User: The target is an HTH marR-type domain-containing protein from Sulfobacillus.

Target sequence: MYILSYLLNQDVNLLSWEDQIDEQLFTIMDFLKPRNLSLPISLPHLAMLRWLYRNPVLSISMAAAYSEVSQPAMTQTAQKLEREGWIIRHRDENDQRVVWISLTAEGRKHVERVEAMQHERLRQLIENLSAEDKETLAQILAKIQQNVRQTL

Starting binder: SVVTPEVVEGLRRLAELLRAAGDPEARELEAEVERILADPERTTEKEAMEALQALAPYFLERGNQGSPAATEALRIVFRLGDMVFEEAQRQR

Modelled complex:
């Protein structure tokens, strides 16, 4: 009884699309992950810097939400990056709960260096794809990307 | 073009705030904004985002120095960045 129920609900499709795609994304993302970089920041905080690179300005609460970290953790990271000269902060004059952050020119240069390295690695991964396959991949990823913003 | 009428309206307000500030950096940023406003149809996503990325730290710095315009400017920059990104996605 218990084993049959398991087979009918869980094991009919042992390699679900979610399981397949998860394995594929893990492999690709691990290859693209920055390595052997002389950066004064940890890898877990790089996601926050990439959100700041794509968004000219964010509040700390938004940066924390996008990076899936707590606001206290994001504040500590922001203080460290501010000391390094990579970001600048300003508390909103009309709402003291809002702290605006943006990359400095120096911080932007560092993020751009990391992005360039990752783009080169991505280019190597996809260079053998046809132009049609690249377009299809970009369209599919855009649909998924749209869902990420809706969840946040 | 990613510089829609709504983006143009926001950029005009930012230009007004930069003009009122009047310092040399504000004048350089105003010139960049006015260049986009002169030909929004030919402005790329990259060019629009680069301008907004230069505006953000300027207004953050001025806010830290007591400028009352910083709050309004930063909210506009945030909204315009979101609008430019969304429009670029729609056009792909």
């Amino acid at each position: 009884m218990y084993i049959l129920s398991y087979l009918l609900n869980q094991d009919v499709n042992l390699l679900s699309w979610e399981d397949q795609i998860d394995e594929q994304l893990f492999t690709i993302m691990d290859f693209l992950k920055p390595r052997n970089l002389s950066l004064p920041i940890s890898l877990p905080h790089l996601a926050m810097l990439r959100w700041l690179y794509r968004n000219p300005v964010l509040s700390i609460s938004m940066a924390a939400a996008y990076s899936e970290v707590s606001q206290p953790a994001m504040t500590q990271t922001a203080q460290k990056l501010e000391r390094e000269g990579w970001i600048i902060r300003h508390r909103d004059e009309n709402d003291q709960r809002v702290v605006w952050i943006s990359l400095t020119a120096e911080g932007r240069k560092h993020v751009e260096r990391v992005e360039a390295m990752q783009h080169e690695r991505l280019r190597q991964l996809i260079e053998n794809l046809s132009a049609e396959d690249k377009e299809t991949l970009a369209q599919i990823l855009a649909k998924i990307q749209q869902n990420v913003r809706q969840t946040l | 073009s990613v510089v829609t009428p709504e983006v143009v309206e926001g950029l005009r307000r930012l230009a007004e705030l930069l003009r009122a500030a009047g310092d040399p950096e504000a004048r350089e940023l105003e010139a960049e904004v006015e260049r986009i406003l002169a030909d929004p149809e030919r402005t790329t996503e990259k060019e629009a985002m680069e301008a907004l990325q230069a505006l953000a730290p300027y207004f953050l710095e001025r806010g830290n120095q007591g400028s009352p315009a910083a709050t309004e400017a930063l909210r506009i920059v945030f909204r315009l960045g979101d609008m430019v990104f969304e429009e670029a996605q729609r056009q792909r």

Model: All structures and binding outcomes here are computed predictions, not measurements.

User: What does E61->P + F78->M do to the binder?

Model: E61, in helix 3, rests against target I88, and F78, in helix 4, touches target V57, L58, M62 and W100. Predicted binding is much weaker, so the starting design stays. The mutant has no reliable bound structure. Proline may disrupt helix 3, but this pair cannot separate the two effects.

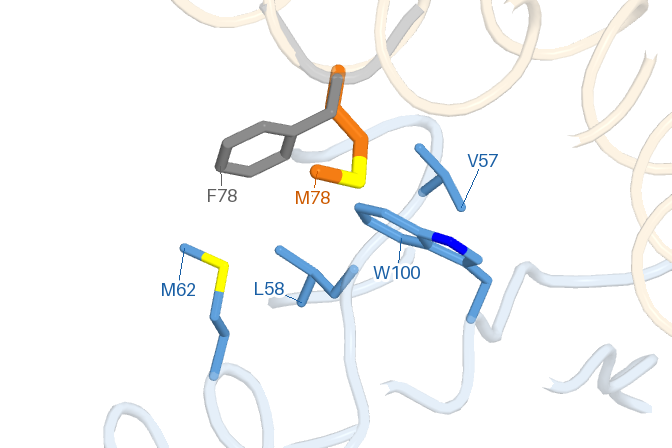
F78->M is overlaid on the earlier pose near target V57, L58, M62 and W100, with the old side chain gray, the new one orange and target residues blue. The close-ups each come from a single predicted structure, whose polar contacts are dashed; a bond that most other predictions lack is treated as absent in the text.

User: What about V77->I?

Model: V77, in helix 4, touches target V57. This substitution brings a predicted gain and is carried forward. Isoleucine keeps the same partner, and its extra carbon probably fills the space beside that hydrophobic residue more fully.

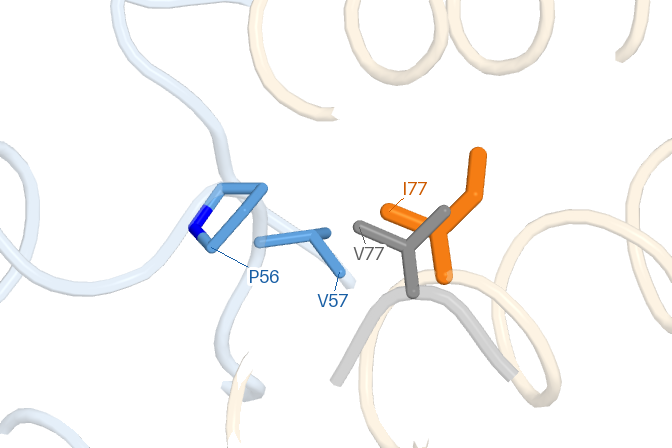
V77->I is shown beside target P56 and V57.

User: With I77 in place, how does N64->E fare?

Model: N64, in helix 3, hydrogen-bonds to the target's R89 backbone and to H90, which it also lies against. The predicted loss is large, and asparagine stays. No dependable pose emerges. Glutamate is longer, charged and unable to donate a side-chain hydrogen bond, so it probably cannot reproduce that network.

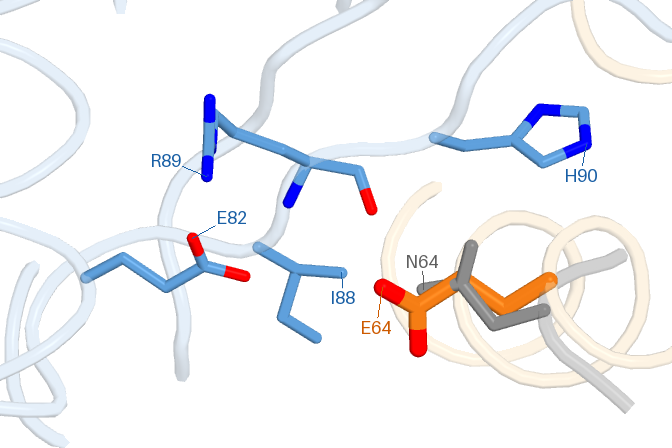
N64->E appears with target E82, I88, R89 and H90.

User: And R75->H + F78->M?

Model: R75, in helix 4, forms a salt bridge with target D92 and leans on W100, part of the target's hydrophobic patch under binder F78. Predicted binding is essentially unchanged from the best design so far, and neither substitution is kept.

H75 retains W100 but loses the salt bridge, while M78 touches only target M62 and W100. Nearby, binder T71 switches its hydrogen bond from target E93 to D92. Methionine is tolerated here, which suggests that proline was the main problem in the first mutant.

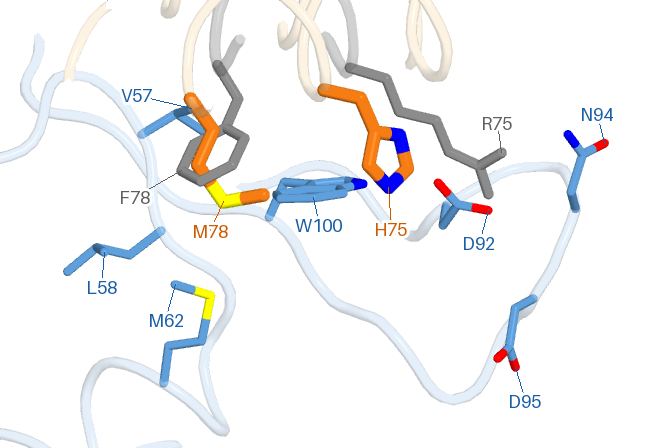
R75->H + F78->M is shown among target V57, L58, M62, D92 and W100.

User: What happens with G63->E?

Model: G63, in helix 3, only grazes target H90 and E93. Predicted binding becomes far weaker, so glycine remains. The binder cannot be placed with confidence. Glutamate may crowd this target loop or be repelled by its acidic D92 and E93.

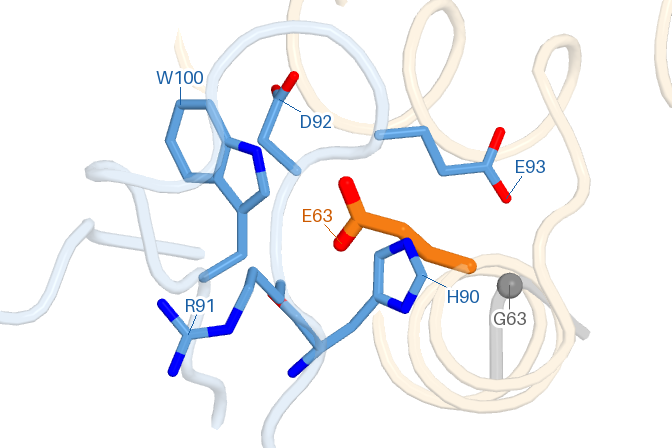
G63->E is superimposed on the earlier pose beside target H90, R91, D92 and E93.

User: How about P57->V?

Model: P57, in helix 3, has only glancing contact with target I88, S102 and L103. There is no appreciable predicted change, and proline is retained. Valine skims the same residues, apparently burying little additional surface.

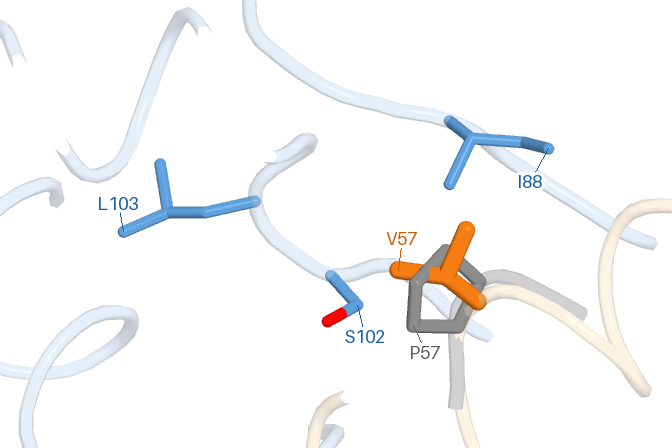
P57->V is drawn with target I88, S102 and L103.

User: What comes of A56->W + F78->L?

Model: A56, in helix 3, lightly brushes target P56, V57 and S102, while F78 covers target V57, L58, M62 and W100. The pair gives a large predicted loss and is dropped. There is no trustworthy pose to inspect. Tryptophan may be too bulky for alanine's space, though neither substitution is tested alone.

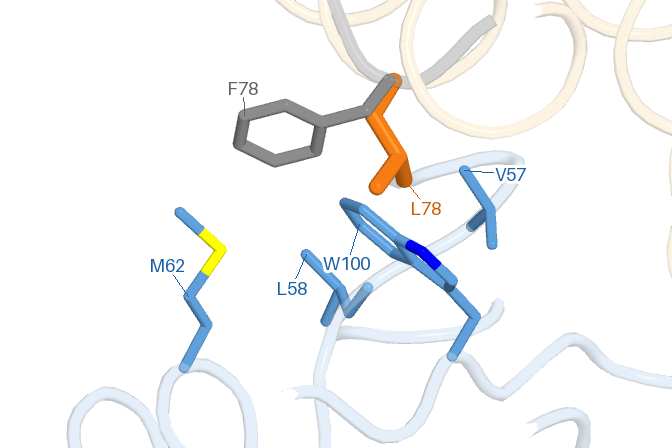
F78->L is laid onto the earlier pose among target V57, L58, M62 and W100.

User: And G81->L?

Model: G81, in helix 4, sits just within reach of target P56. Predicted binding is much weaker, so glycine stays. The mutant's placement is uncertain. A plausible reason is that the helix passes too close to the target here to accommodate leucine.

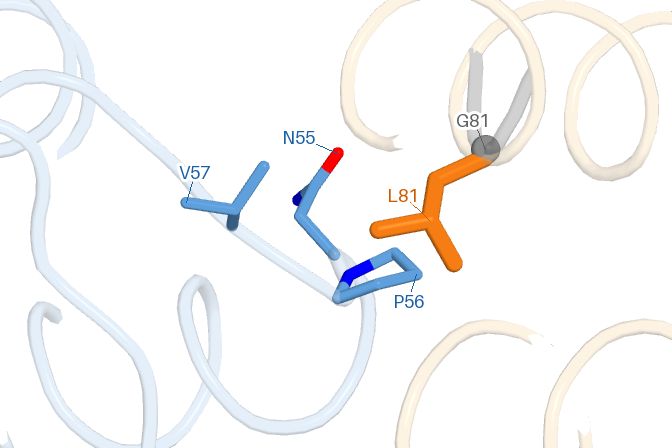
G81->L is overlaid on the earlier pose near target N55, P56 and V57.

User: What does T71->I do?

Model: T71, in helix 4, touches target D92 and N94 and hydrogen-bonds to the backbone of E93 between them. A large predicted loss follows, and the substitution is discarded. No convincing complex is modelled. Isoleucine removes the hydroxyl and adds hydrophobic bulk, which probably suits this polar, acidic loop poorly.

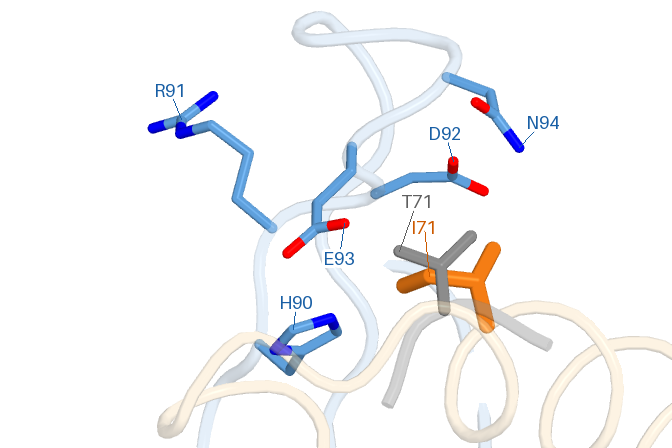
T71->I appears beside target H90, R91, D92, E93 and N94.

User: How does L52->F + I77->V compare?

Model: L52, in helix 3, rests on target P56, and I77 on neighboring target V57. Predicted binding is far weaker than for the best design so far, which keeps L52 and I77.

Both new residues retain those partners, and binder Q53 now hydrogen-bonds to target R108 through its backbone instead of its side chain. These contacts do little to explain so large a drop. Undoing the earlier gain at 77 probably contributes, but phenylalanine's share is unknown.

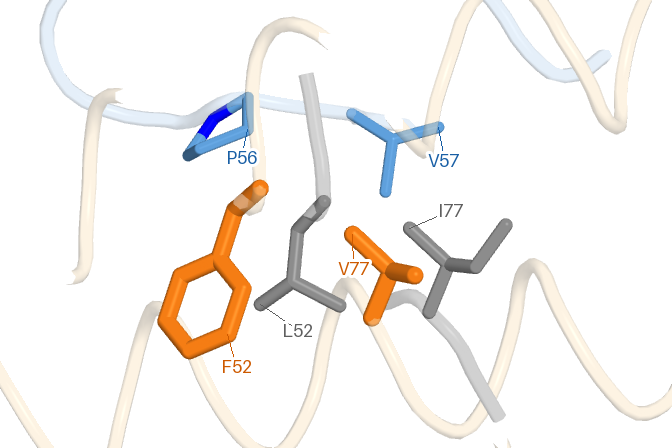
L52->F + I77->V is shown against target P56 and V57.

User: What about L60->I + F78->R?

Model: L60, in helix 3, nestles among the target's strand residues I88, H90, W100, I101 and S102, and F78 lies on the hydrophobic patch. Predicted binding stays about level, so the pair is not adopted.

I60 keeps leucine's partners and adds target R89. R78 touches target M62 and W100 and hydrogen-bonds to the V57 backbone. Elsewhere, binder Q53 loses target R108, and binder P57 replaces E61 against target I88. Arginine's carbon chain may partly stand in for the ring, with the other changes offsetting one another.

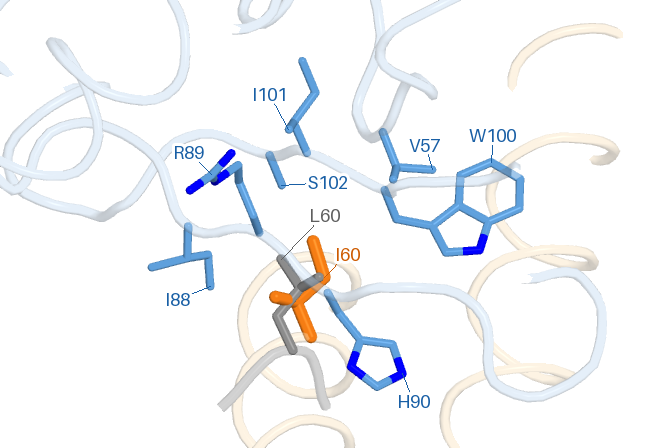
L60->I is drawn among target I88, R89, H90, W100, I101 and S102.

User: And P57->D?

Model: P57 is the proline that skims target I88, S102 and L103. This mutant shows a large predicted loss and is set aside. Its binding geometry is unresolved. Since valine was tolerated, proline itself seems dispensable, and the likelier cost is placing a negative charge beside a partly hydrophobic surface.

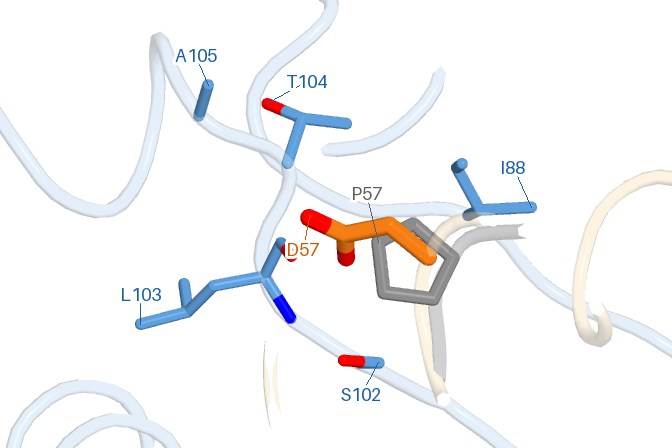
P57->D is superimposed on the earlier pose near target I88, S102, L103, T104 and A105.

User: What is the effect of R75->F?

Model: R75 pairs with target D92 and lies against target W100. Predicted binding weakens sharply, and arginine stays. No reliable pose is available. Losing the salt bridge may not be the whole cause, because the histidine mutant also lost it, albeit alongside another substitution. A wholly nonpolar ring may fit poorly beside the acidic loop.

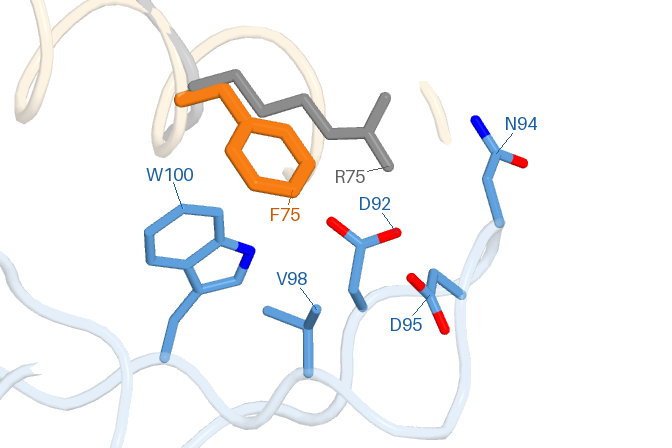
R75->F is laid onto the earlier pose with target D92, N94, D95, V98 and W100.

User: How does N64->Q turn out?

Model: N64 makes hydrogen bonds to target H90 and the R89 backbone. Predicted binding is weaker, though the drop is smaller than with glutamate, and asparagine is kept. Glutamine preserves the R89 bond and touches target I88, but loses the H90 interactions. Its extra carbon probably moves the amide out of position to serve both partners.

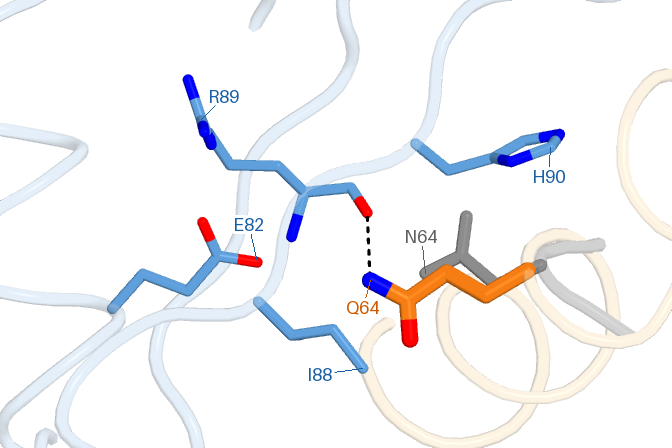
N64->Q is shown with target E82, I88, R89 and H90.

User: What about Q53->I + G66->A?

Model: Q53, in helix 3, touches target P56 and R108 and hydrogen-bonds to R108 and the target's Y53 backbone. G66 sits in a binder loop without lasting target contact. The result is a large predicted loss, so neither is kept. The complex is too uncertain to interpret. Isoleucine cannot make glutamine's side-chain hydrogen bonds, and alanine could strain the loop, so either may contribute.

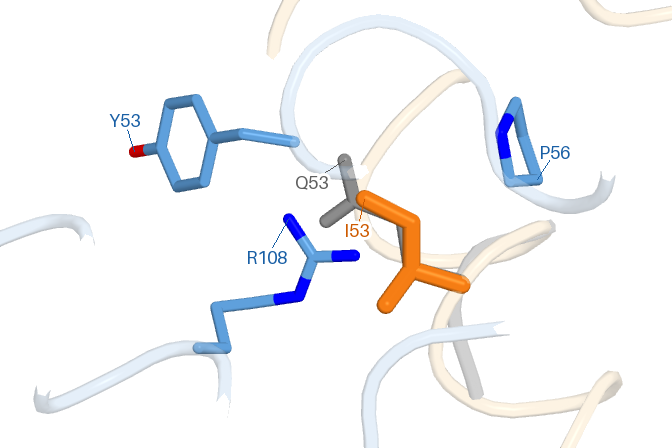
Q53->I is overlaid on the earlier pose beside target Y53, P56 and R108.

User: What happens with T71->S + F78->L?

Model: T71 meets the target loop at D92, E93 and N94, while F78 touches target V57, L58, M62 and W100. Predicted binding is stronger, and both substitutions are carried forward.

S71 hydrogen-bonds to target D92 and N94 and, through its own backbone, to E93. L78 keeps only M62 and W100. Binder A70 also gains a backbone hydrogen bond to target E93, and binder L60 reaches target R89. The smaller serine may let the helix settle closer to the loop, but the gain belongs to the pair.

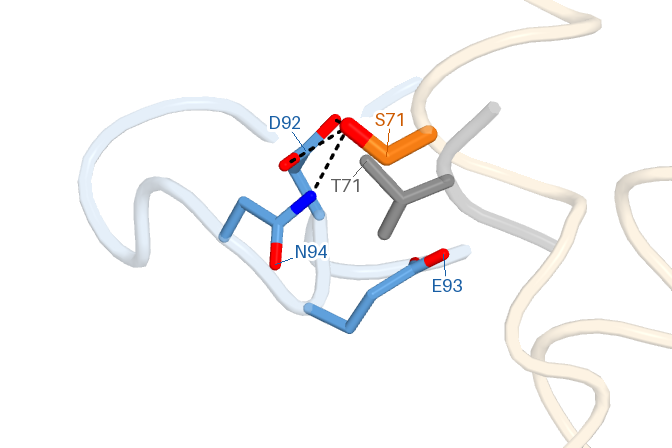
T71->S appears beside target D92, E93 and N94.

User: Which design is best overall?

Model: It carries V77->I + T71->S + F78->L, with a confidently modelled interface and much stronger predicted binding than the start.

Final binder: SVVTPEVVEGLRRLAELLRAAGDPEARELEAEVERILADPERTTEKEAMEALQALAPYFLERGNQGSPAASEALRIILRLGDMVFEEAQRQR

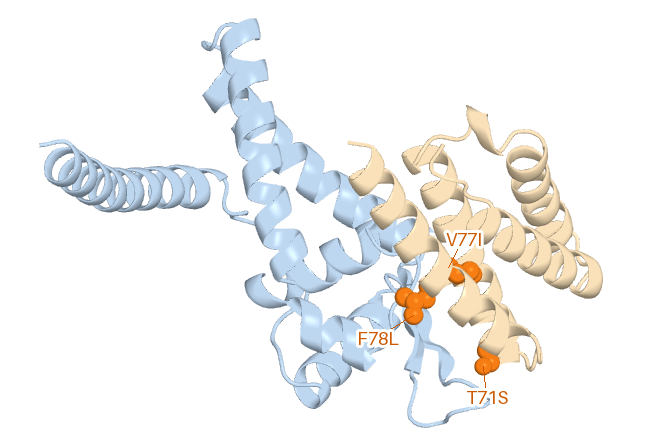
The whole final complex shows the target in pale blue and the binder in pale orange, with side chains that differ from the start as orange spheres.

User: What does this target want from a binder?

Model: The predictions favor hydrophobic contacts from helices 3 and 4, bordered by closely fitted polar groups. Binder M49, L52, A56 and I77 gather around target P56, with isoleucine preferred to valine at 77, where it also meets target V57. Binder L60 lies across the target strands, L74 and L78 cover target W100, and F85 rests on target R149. Positions 49, 74 and 85 were never varied, whereas 78 accepts several side chains in paired substitutions.

Among the binder's polar positions, the predictions favor asparagine at 64 for target R89 and H90, and a small hydroxyl residue at 71 for the acidic loop, best seen as S71 together with L78. They also support keeping R75 near target D92 and, less certainly, Q53 against the target's Y53 backbone.

They disfavor acidic residues at binder positions 57, 63 and 64, a longer amide at 64, nonpolar replacements at 71 and 75, and bulk at 81. F52, I53, W56, P61 and A66 are also suspect in the binder, although each appears only in a pair with weaker predicted binding.